Interviewer: What is the target?

Designer: MarR from Eubacteriales, a regulatory protein from a family of bacterial transcription factors.

Interviewer: I have the sequences here, with the antibody Fv numbered sequentially along each chain.

Target, possibly a single domain: MEQEMRIGILLKMINNIYERTFNNKISEINLTTAQCDLLGFLHENEGKEVNPIDIEKRFNLKRPTVTGLLKRLEEKGFIRVAPSIKDNRYKQIILTSKAQGYHQEMLAGLKEMENQLYQGISEEEKQELIGILNRMLKNMSL

Starting binder: VH: EVQLVESGGGLVQPGGSLRLSCEASEITFSDYMMNWVRQAPGKGLEWVSIISYDGDTDYADSVKGRFTISRDNSKNTMYLQMNSLRAEDTAVYYCAREDGDWALAFWGQGTLVTVSS VL: QSVLTQPPSVSAAPGQKVTISCSGSSSNIGYFYVSWYQQLPGTAPKLLIYDDKNRPSGIPDRFSGSKSGTSATLGITGLQTGDEADYYCGTLDASSSATVFGGGTKLTVL

Predicted starting complex, target first:
């Protein structure tokens, strides 16, 4: 332990640091896991029109459930609901500057953490490490 | 101040139909999702149906195909059309207003439906 | 029968504290907000707690809610005889895409 740590312990420690960063941000704004998953989906699809039906399909949820999640996120200021460009009988879901600000803050925090993680590590060493980690993942997926 | 009043309950034979109404008094009815929840005598709460503010609906498996929820925002009223009634549908039926991703903040007094020969 | 599990009954003396548990899963309590309802004898249910821990206006602070993982808890301190009621937890369930309630807990104040 004191002389050489096993890779499993090191991976757990690094993962715990990453998770702590995310959990602190989520805890501050009091979102449910469902609300966080929905925001993550909207961020992944920035630049595309997202309709309630896309959320229903992604999460296997019925329309009234999706409507309730969207209403709460709109009340908290994370989204805005507007008429669909394609068909104004339907709605599109738009992230607000508040949601984008929180997302950018999280990305900046993770990027800073990755910069610290690779401090003193060359690009060649980084690529070798990524390759090794991917092989480890493949071995554990059997 | 929100008040919800159910009506339309009564005694009906198996296979019969009833239409329940829920009238809202001092709210912007069109801004809220509405639910029906029932309670059989001496039993717990059972969710029945929901209608969103834009008219989308969902139902408990036990009532799918037999019950239809609807709303008329111009009258601040929600309805439950109950067809093919069974003895197991005997309950007090409550209407309830939902505020967001689920909390039934306001409840009516309930209306009794009895399905009996 | 119930997706959410509550004890059938609890009891305590006036002035004491009681807790009521509600056990669920990652598809309901672990995924959505939990609400708690009080049903006094012969009356409609009343919302006590929403968003896991928040009290609506008019609910005294001796009622509290908390959640840990897939389990939620209603706490009641300074018990009064008027607190005798049935208490229900409720939430959404992603696996069935439905609203679910616990089976209810009868509180007796002795």
């Amino acid at each position: 332990m004191e002389q050489e740590m096993r890779i499993g312990i090191l991976l757990k420690m690094i993962n715990n640091i990453y998770e702590r960063t995310f959990n602190n941000k989520i805890s501050e704004i009091n979102l449910t896991t469902a609300q966080c998953d929905l925001l993550g989906f909207l961020h992944e699809n920035e630049g595309k029109e997202v309709n309630p039906i896309d959320i229903e399909k992604r999460f296997n949820l019925k329309r009234p459930t999706v409507t309730g999640l969207l209403k709460r996120l709109e009340e908290k200021g994370f989204i805005r609901v507007a008429p669909s460009i394609k068909d104004n009988r339907y709605k599109q879901i738009i992230l607000t500057s508040k949601a984008q600000g929180y997302h950018q803050e999280m990305l900046a925090g993770l990027k800073e953490m990755e910069n610290q993680l690779y401090q003193g590590i060359s690009e060649e060493e980084k690529q070798e490490l990524i390759g090794i980690l991917n092989r480890m993942l493949k071995n554990m997926s059997l | 101040e929100v008040q919800l009043v159910e009506s339309g309950g009564g005694l009906v034979q198996p296979g019969g139909s009833l239409r329940l109404s829920c009238e809202a008094s001092e709210i912007t009815f069109s801004d809220y999702m509405m639910n029906w929840v029932r309670q059989a005598p001496g039993k717990g709460l059972e969710w029945v149906s929901i209608i969103s503010y834009d008219g989308d609906t969902d139902y408990a498996d036990s009532v799918k195909g037999r019950f239809t929820i609807s709303r008329d925002n111009s009258k601040n009223t929600m309805y439950l059309q109950m067809n093919s009634l069974r003895a197991e549908d005997t309950a007090v039926y409550y209407c309830a207003r939902e505020d967001g991703d689920w909390a039934l903040a306001f409840w009516g007094q309930g209306t009794l439906v009895t399905v009996s020969s | 029968q119930s997706v959410l599990t509550q004890p059938p009954s609890v009891s305590a003396a006036p002035g004491q504290k009681v807790t009521i548990s509600c056990s669920g899963s990652s598809s309901n309590i672990g995924y959505f907000y939990v609400s708690w309802y009080q049903q006094l004898p012969g009356t409609a249910p009343k919302l006590l707690i929403y968003d896991d821990k928040n009290r609506p206006s008019g609910i005294p602070d001796r009622f509290s809610g908390s959640k840990s993982g897939t389990s939620a808890t209603l706490g009641i301190t300074g018990l009064q005889t008027g607190d005798e009621a049935d208490y229900y937890c409720g939430t959404l369930d992603a696996s069935s895409s439905a609203t679910v309630f616990g089976g209810g807990t009868k509180l007796t104040v002795l």

Where is the site?

Designer: Mostly on helices, around target T33 to D37 and R63 to K76, with neighbouring loops and K91 on a strand. All structures and binding effects here are computed estimates, untested by experiment.

Interviewer: Is the VH Y32F+G100R+D101N mutant predicted to bind more tightly than the starting design?

Designer: No, far more weakly. VH D101 originally hydrogen-bonds to target Q35 and pairs with R72, while VH G100 grazes R72 and VH Y32 makes no lasting contact. The mutant has no reliable pose. Removing an acid and adding arginine beside R72 may be unfavourable, but the edits can't be separated.

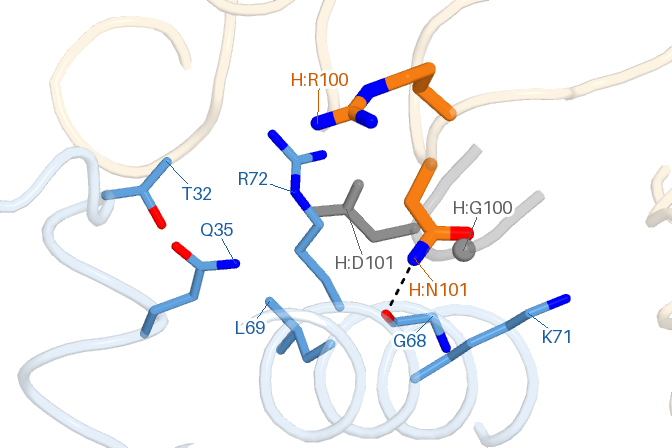
VH D101N and G100R near target Q35, K71 and R72, with old side chains gray, new ones orange and target residues blue. These views use one predicted model apiece and draw its polar contacts as dashes; the text counts only contacts that most of the models share.

Interviewer: Does VL F32M strengthen the modelled hold?

Designer: No, it gets much weaker. VL F32 rests against target A34, T65 and L69, and with methionine the binder finds no convincing placement. Hydrophobicity alone seems insufficient, perhaps because the patch suits a flat, rigid ring.

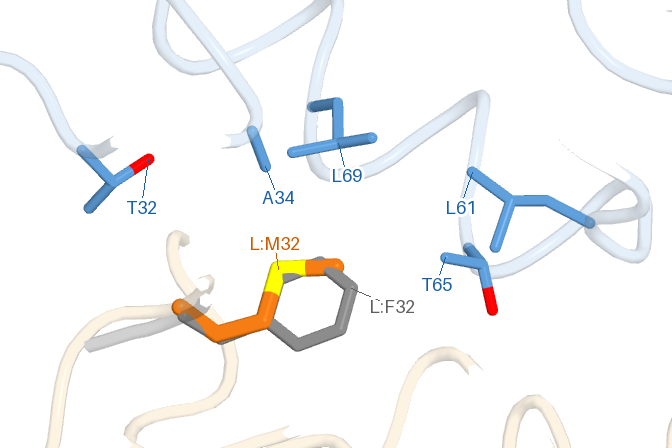
VL F32M beside target A34, T65 and L69.

Interviewer: Is VH D58E+VL F32L expected to increase affinity?

Designer: No, a large decrease is expected, and the pose becomes uncertain. VH D58, which lies against target K62 and P64, gets longer, while VL F32 loses its ring again. Either could be responsible.

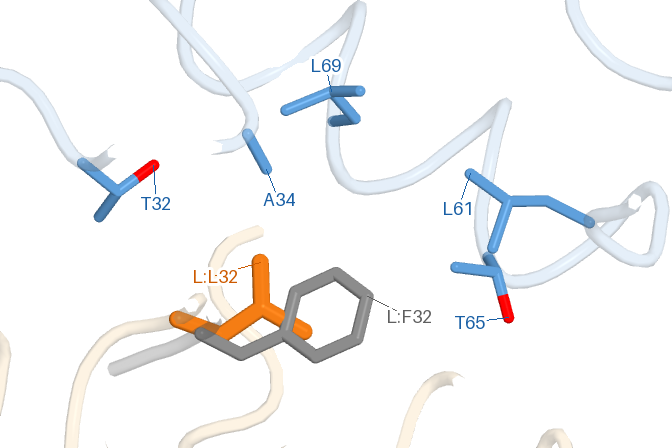
VL F32L beside target A34, T65 and L69.

Interviewer: Does the VL D51N mutant hold on more tightly?

Designer: Seemingly not; its predicted grip stays similar. The neutral amide gives up the salt bridge to target R72, and VL Y33 loses its hydrogen bond to target K76. Both appear dispensable here, though the starting design stays the running best.

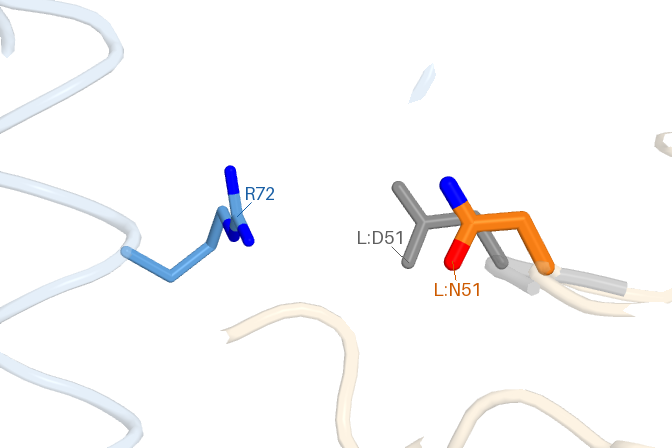
VL D51N beside target R72.

Interviewer: Is VH I50A computed to bind more tightly than the running best?

Designer: No, binding is far weaker. VH I50 touches the ring of target P64, and with alanine no dependable complex emerges. A methyl group is probably too short to support that nonpolar contact.

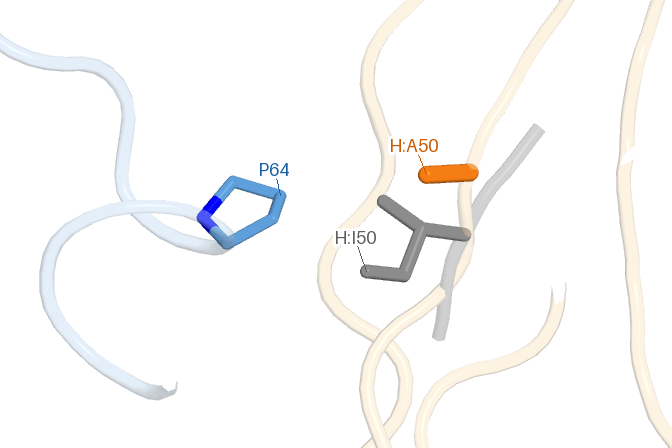
VH I50A beside target P64.

Interviewer: Does VH W102E strengthen the hold?

Designer: Yes, it strengthens predicted binding and becomes the running best. The tryptophan has no stable target contact, the glutamate only brushes target L69, and VH D101 loses its packing and salt bridge with target R72. The contacts don't explain the gain, although negative charge may suit this basic surface.

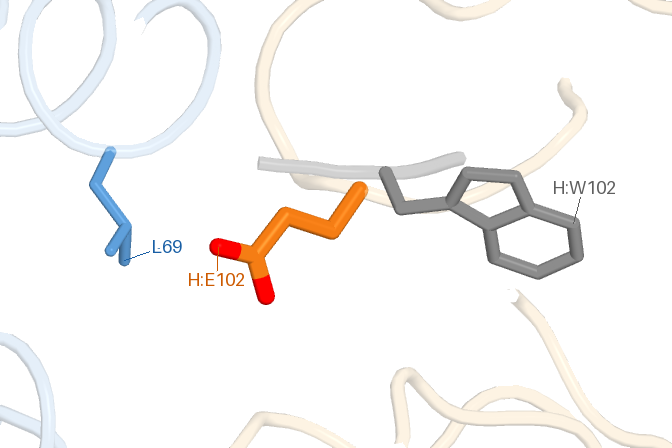
VH W102E beside target L69.

Interviewer: Is VH Y53D+D56S+G100D expected to raise affinity?

Designer: Yes, an increase is expected, and all three carry forward. In CDR-H2, VH Y53 lies against target T67 and K71, whereas aspartate forms a salt bridge with K71. VH S56 gives up the aspartate's bridge to target R63 but nestles against R63 and P64. VH D54 trades its bridge to target K91 for a hydrogen bond to T67. VH D100 lands near target E75, a like charge. The K71 pairing may help, but no edit is isolated.

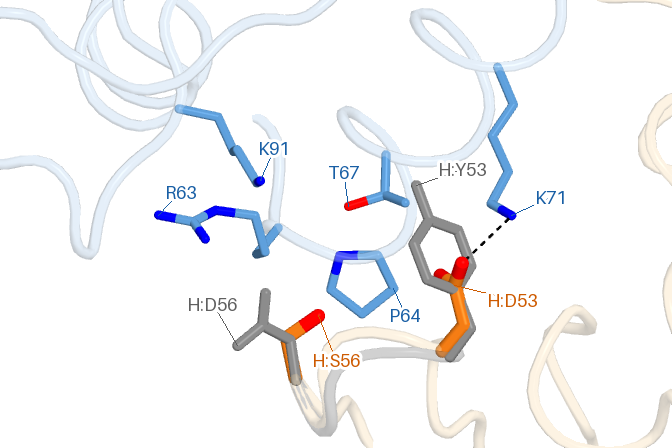
VH D56S and Y53D near target R63, P64, T67 and K71.

Interviewer: Does the VH I50L+VL Y31K mutant grip more tightly?

Designer: Seemingly not; its modelled grip loosens sharply, with no trustworthy pose. VL Y31 normally covers target T33, A34 and D37, hydrogen-bonding to D37 and, backbone to backbone, to A34. Lysine could pair with D37 in principle but lacks the ring. Leucine also changes the branching against target P64, so the cause is unresolved.

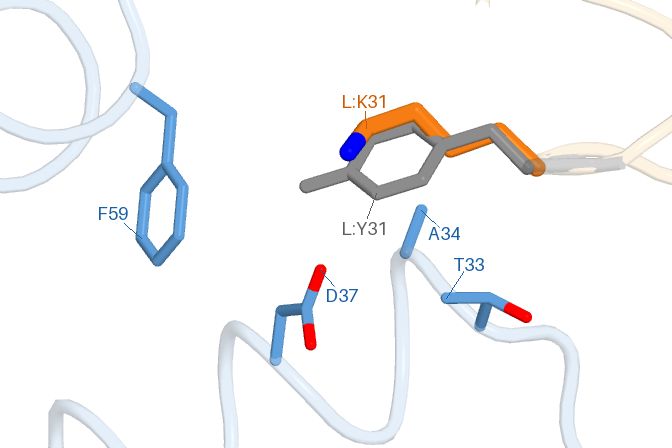
VL Y31K beside target T33, A34 and D37.

Interviewer: Is VL F32I+Y33P predicted to bind more tightly than the running best?

Designer: No, much more weakly, and its placement is unclear. Besides the F32 ring, this removes VL Y33, which contacts target T32, Q35 and R72 and hydrogen-bonds to Q35 and the N30 backbone. Proline lacks that reach and might distort CDR-L1.

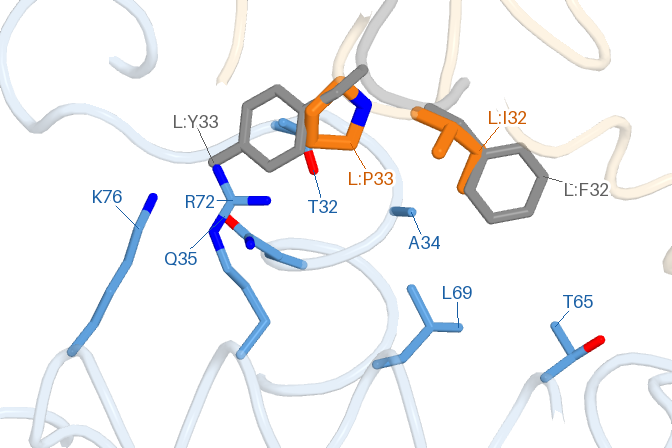
VL Y33P and F32I near target T32, A34, Q35, L69 and R72.

Interviewer: Does VL F32N strengthen the hold?

Designer: No, predicted binding gets weaker. Asparagine swaps the ring's packing for a hydrogen bond to target T32. VL L92 and S97 gain contacts around target T65 and L61, but the hydrogen bonds from VL Y31 to target D37 and VH D54 to target T67 disappear. The new contacts seem to compensate only partly for the ring.

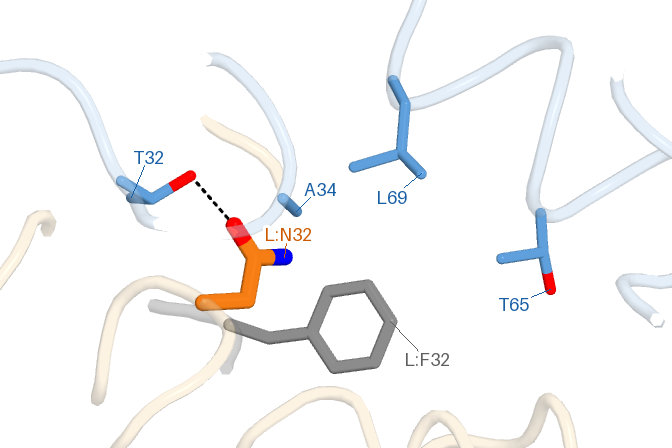
VL F32N beside target T32, A34, T65 and L69.

Interviewer: Is VL G30S expected to increase affinity?

Designer: No real change is expected, so glycine stays. Both residues hydrogen-bond to target T33 through the backbone, which probably makes the small added side chain immaterial.

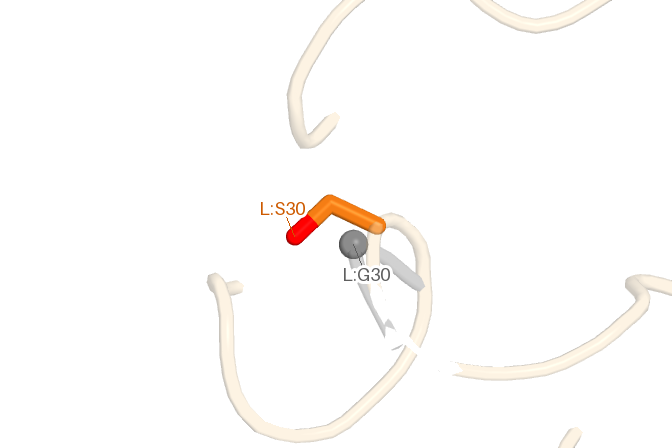
VL G30S, with no target residue near enough to be drawn.

Interviewer: Does the VH D101S+VL Y33V mutant hold on more tightly?

Designer: Seemingly not; the computed grip is far looser. Valine only skims target T32 and Q35, without tyrosine's hydrogen bonds. VH position 101 loses a backbone hydrogen bond to target R72, and VH D54 and D58 lose contacts with target T67 and P64. Losing the tyrosine plausibly matters, though the serine may contribute.

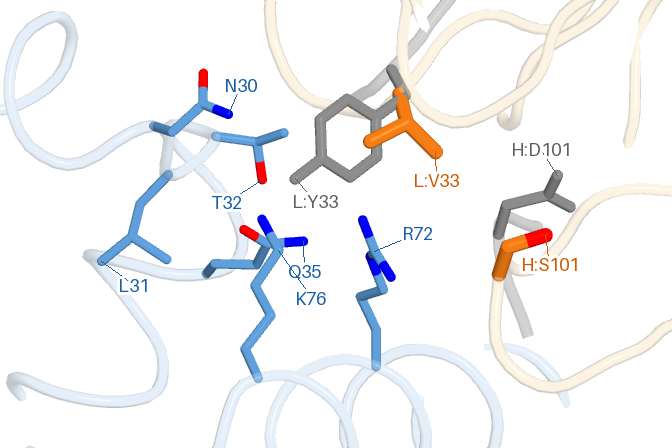
VL Y33V and VH D101S near target N30, T32, Q35 and R72.

Interviewer: Is VH S52D+D54E predicted to bind more tightly than the running best?

Designer: Yes, and it takes over as the running best. VH S52 hardly reaches target T67, while aspartate hydrogen-bonds to it and packs against T67 and P64. VH position 54 leaves T67, its longer glutamate forming a salt bridge with target K91. VH M33 also gains contact with T67, and VH K64 no longer sits near the like-charged target K62. The two acids appear to divide the work, serving T67 and K91 at once.

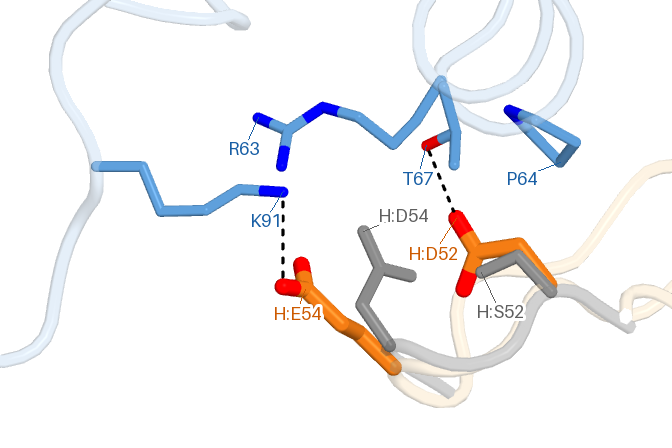
VH S52D and D54E near target P64, T67 and K91.

Interviewer: Does VH I50W+E54Q+VL Y31M strengthen the hold?

Designer: No, predicted binding gets far weaker, with no credible docking. Tryptophan may crowd target P64, glutamine lacks the charge to pair with K91, and methionine can't reproduce tyrosine's hydrogen bond to D37. Their shares are unknown.

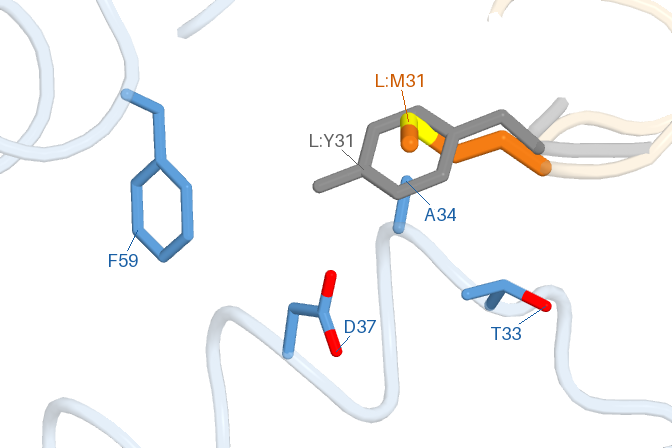
VL Y31M, laid onto the earlier design's pose, beside target T33, A34 and D37.

Interviewer: Is VH M33D+E54D+E102N expected to raise affinity?

Designer: No, a decrease is expected. VH position 33 exchanges packing across target P64, T67 and K71 for a salt bridge to K71. VH D54 keeps the K91 bridge but loses glutamate's packing there, and VH N102 loses light contact with target G68 and L69. Together, the lost packing and the charge removed at 102 may outweigh the new bridge.

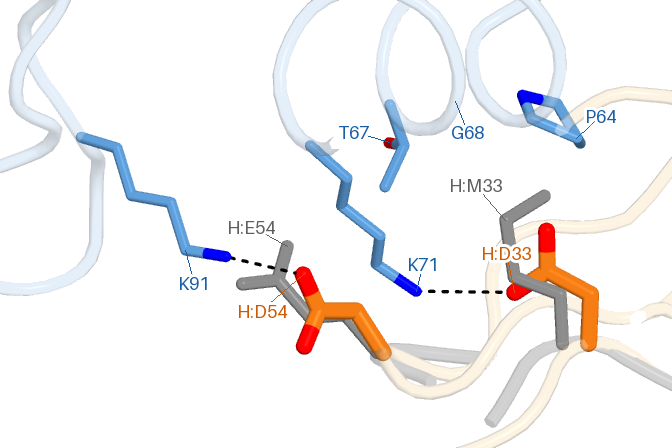
VH M33D and E54D near target P64, T67, K71 and K91.

Interviewer: Does the VL D51R mutant hold on more tightly?

Designer: Seemingly not; its predicted grip loosens greatly. The salt bridge to target R72 gives way to a faint touch on N30, and VH M33 loses contact with target T67 and K71. Since asparagine is tolerated here, the likely trouble is a bulky positive group near R72.

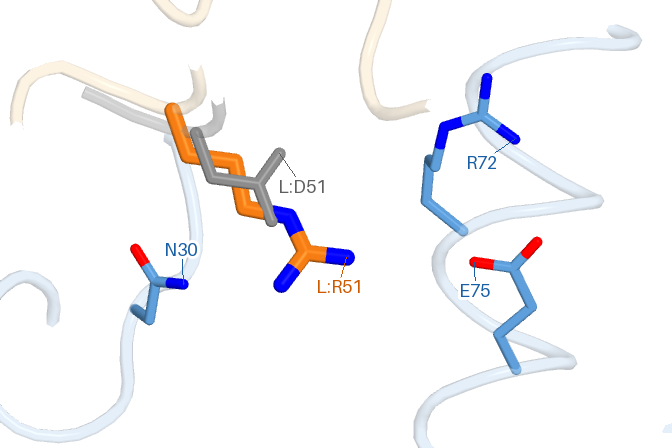
VL D51R near target N30, R72 and E75.

Interviewer: Which design is best overall?

Designer: The one carrying VH S52D+Y53D+D54E+D56S+G100D+W102E, with VL unchanged. It is predicted to bind far better than the start, with moderate confidence in its interface.

Its sequence is: VH: EVQLVESGGGLVQPGGSLRLSCEASEITFSDYMMNWVRQAPGKGLEWVSIIDDEGSTDYADSVKGRFTISRDNSKNTMYLQMNSLRAEDTAVYYCAREDDDEALAFWGQGTLVTVSS VL: QSVLTQPPSVSAAPGQKVTISCSGSSSNIGYFYVSWYQQLPGTAPKLLIYDDKNRPSGIPDRFSGSKSGTSATLGITGLQTGDEADYYCGTLDASSSATVFGGGTKLTVL

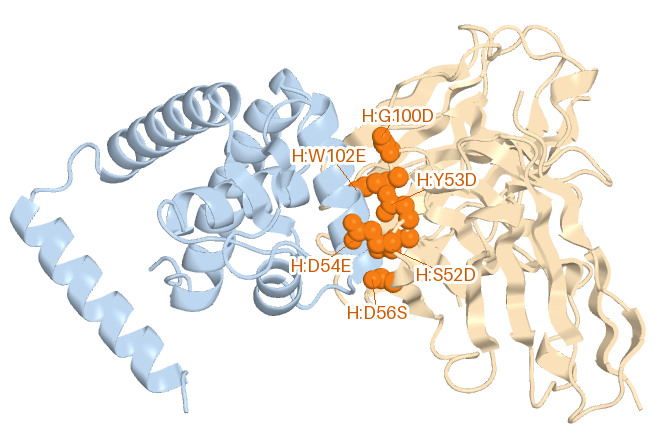
The final complex, target pale blue and binder pale orange, with side chains that differ from the start as orange spheres.

Interviewer: What does this target want from a binder?

Designer: The predictions favor an aromatic CDR-L1, with VL Y31 at target D37, VL F32 on A34, T65 and L69, and VL Y33 at N30 and Q35. The evidence is clearest for F32, since the tyrosines change only alongside other edits. They also favor nonpolar packing around target P64 from VH I50 and, less certainly, M33.

Next to that, they favor an acidic CDR-H2, with VH D52 at target T67, D53 at K71 and E54 at K91, although these gains come in groups. Glutamate is preferred over tryptophan at VH 102. They disfavor removing the CDR-L1 rings, shrinking VH I50, placing arginine near target R72, or counting on a new polar bond to replace good packing.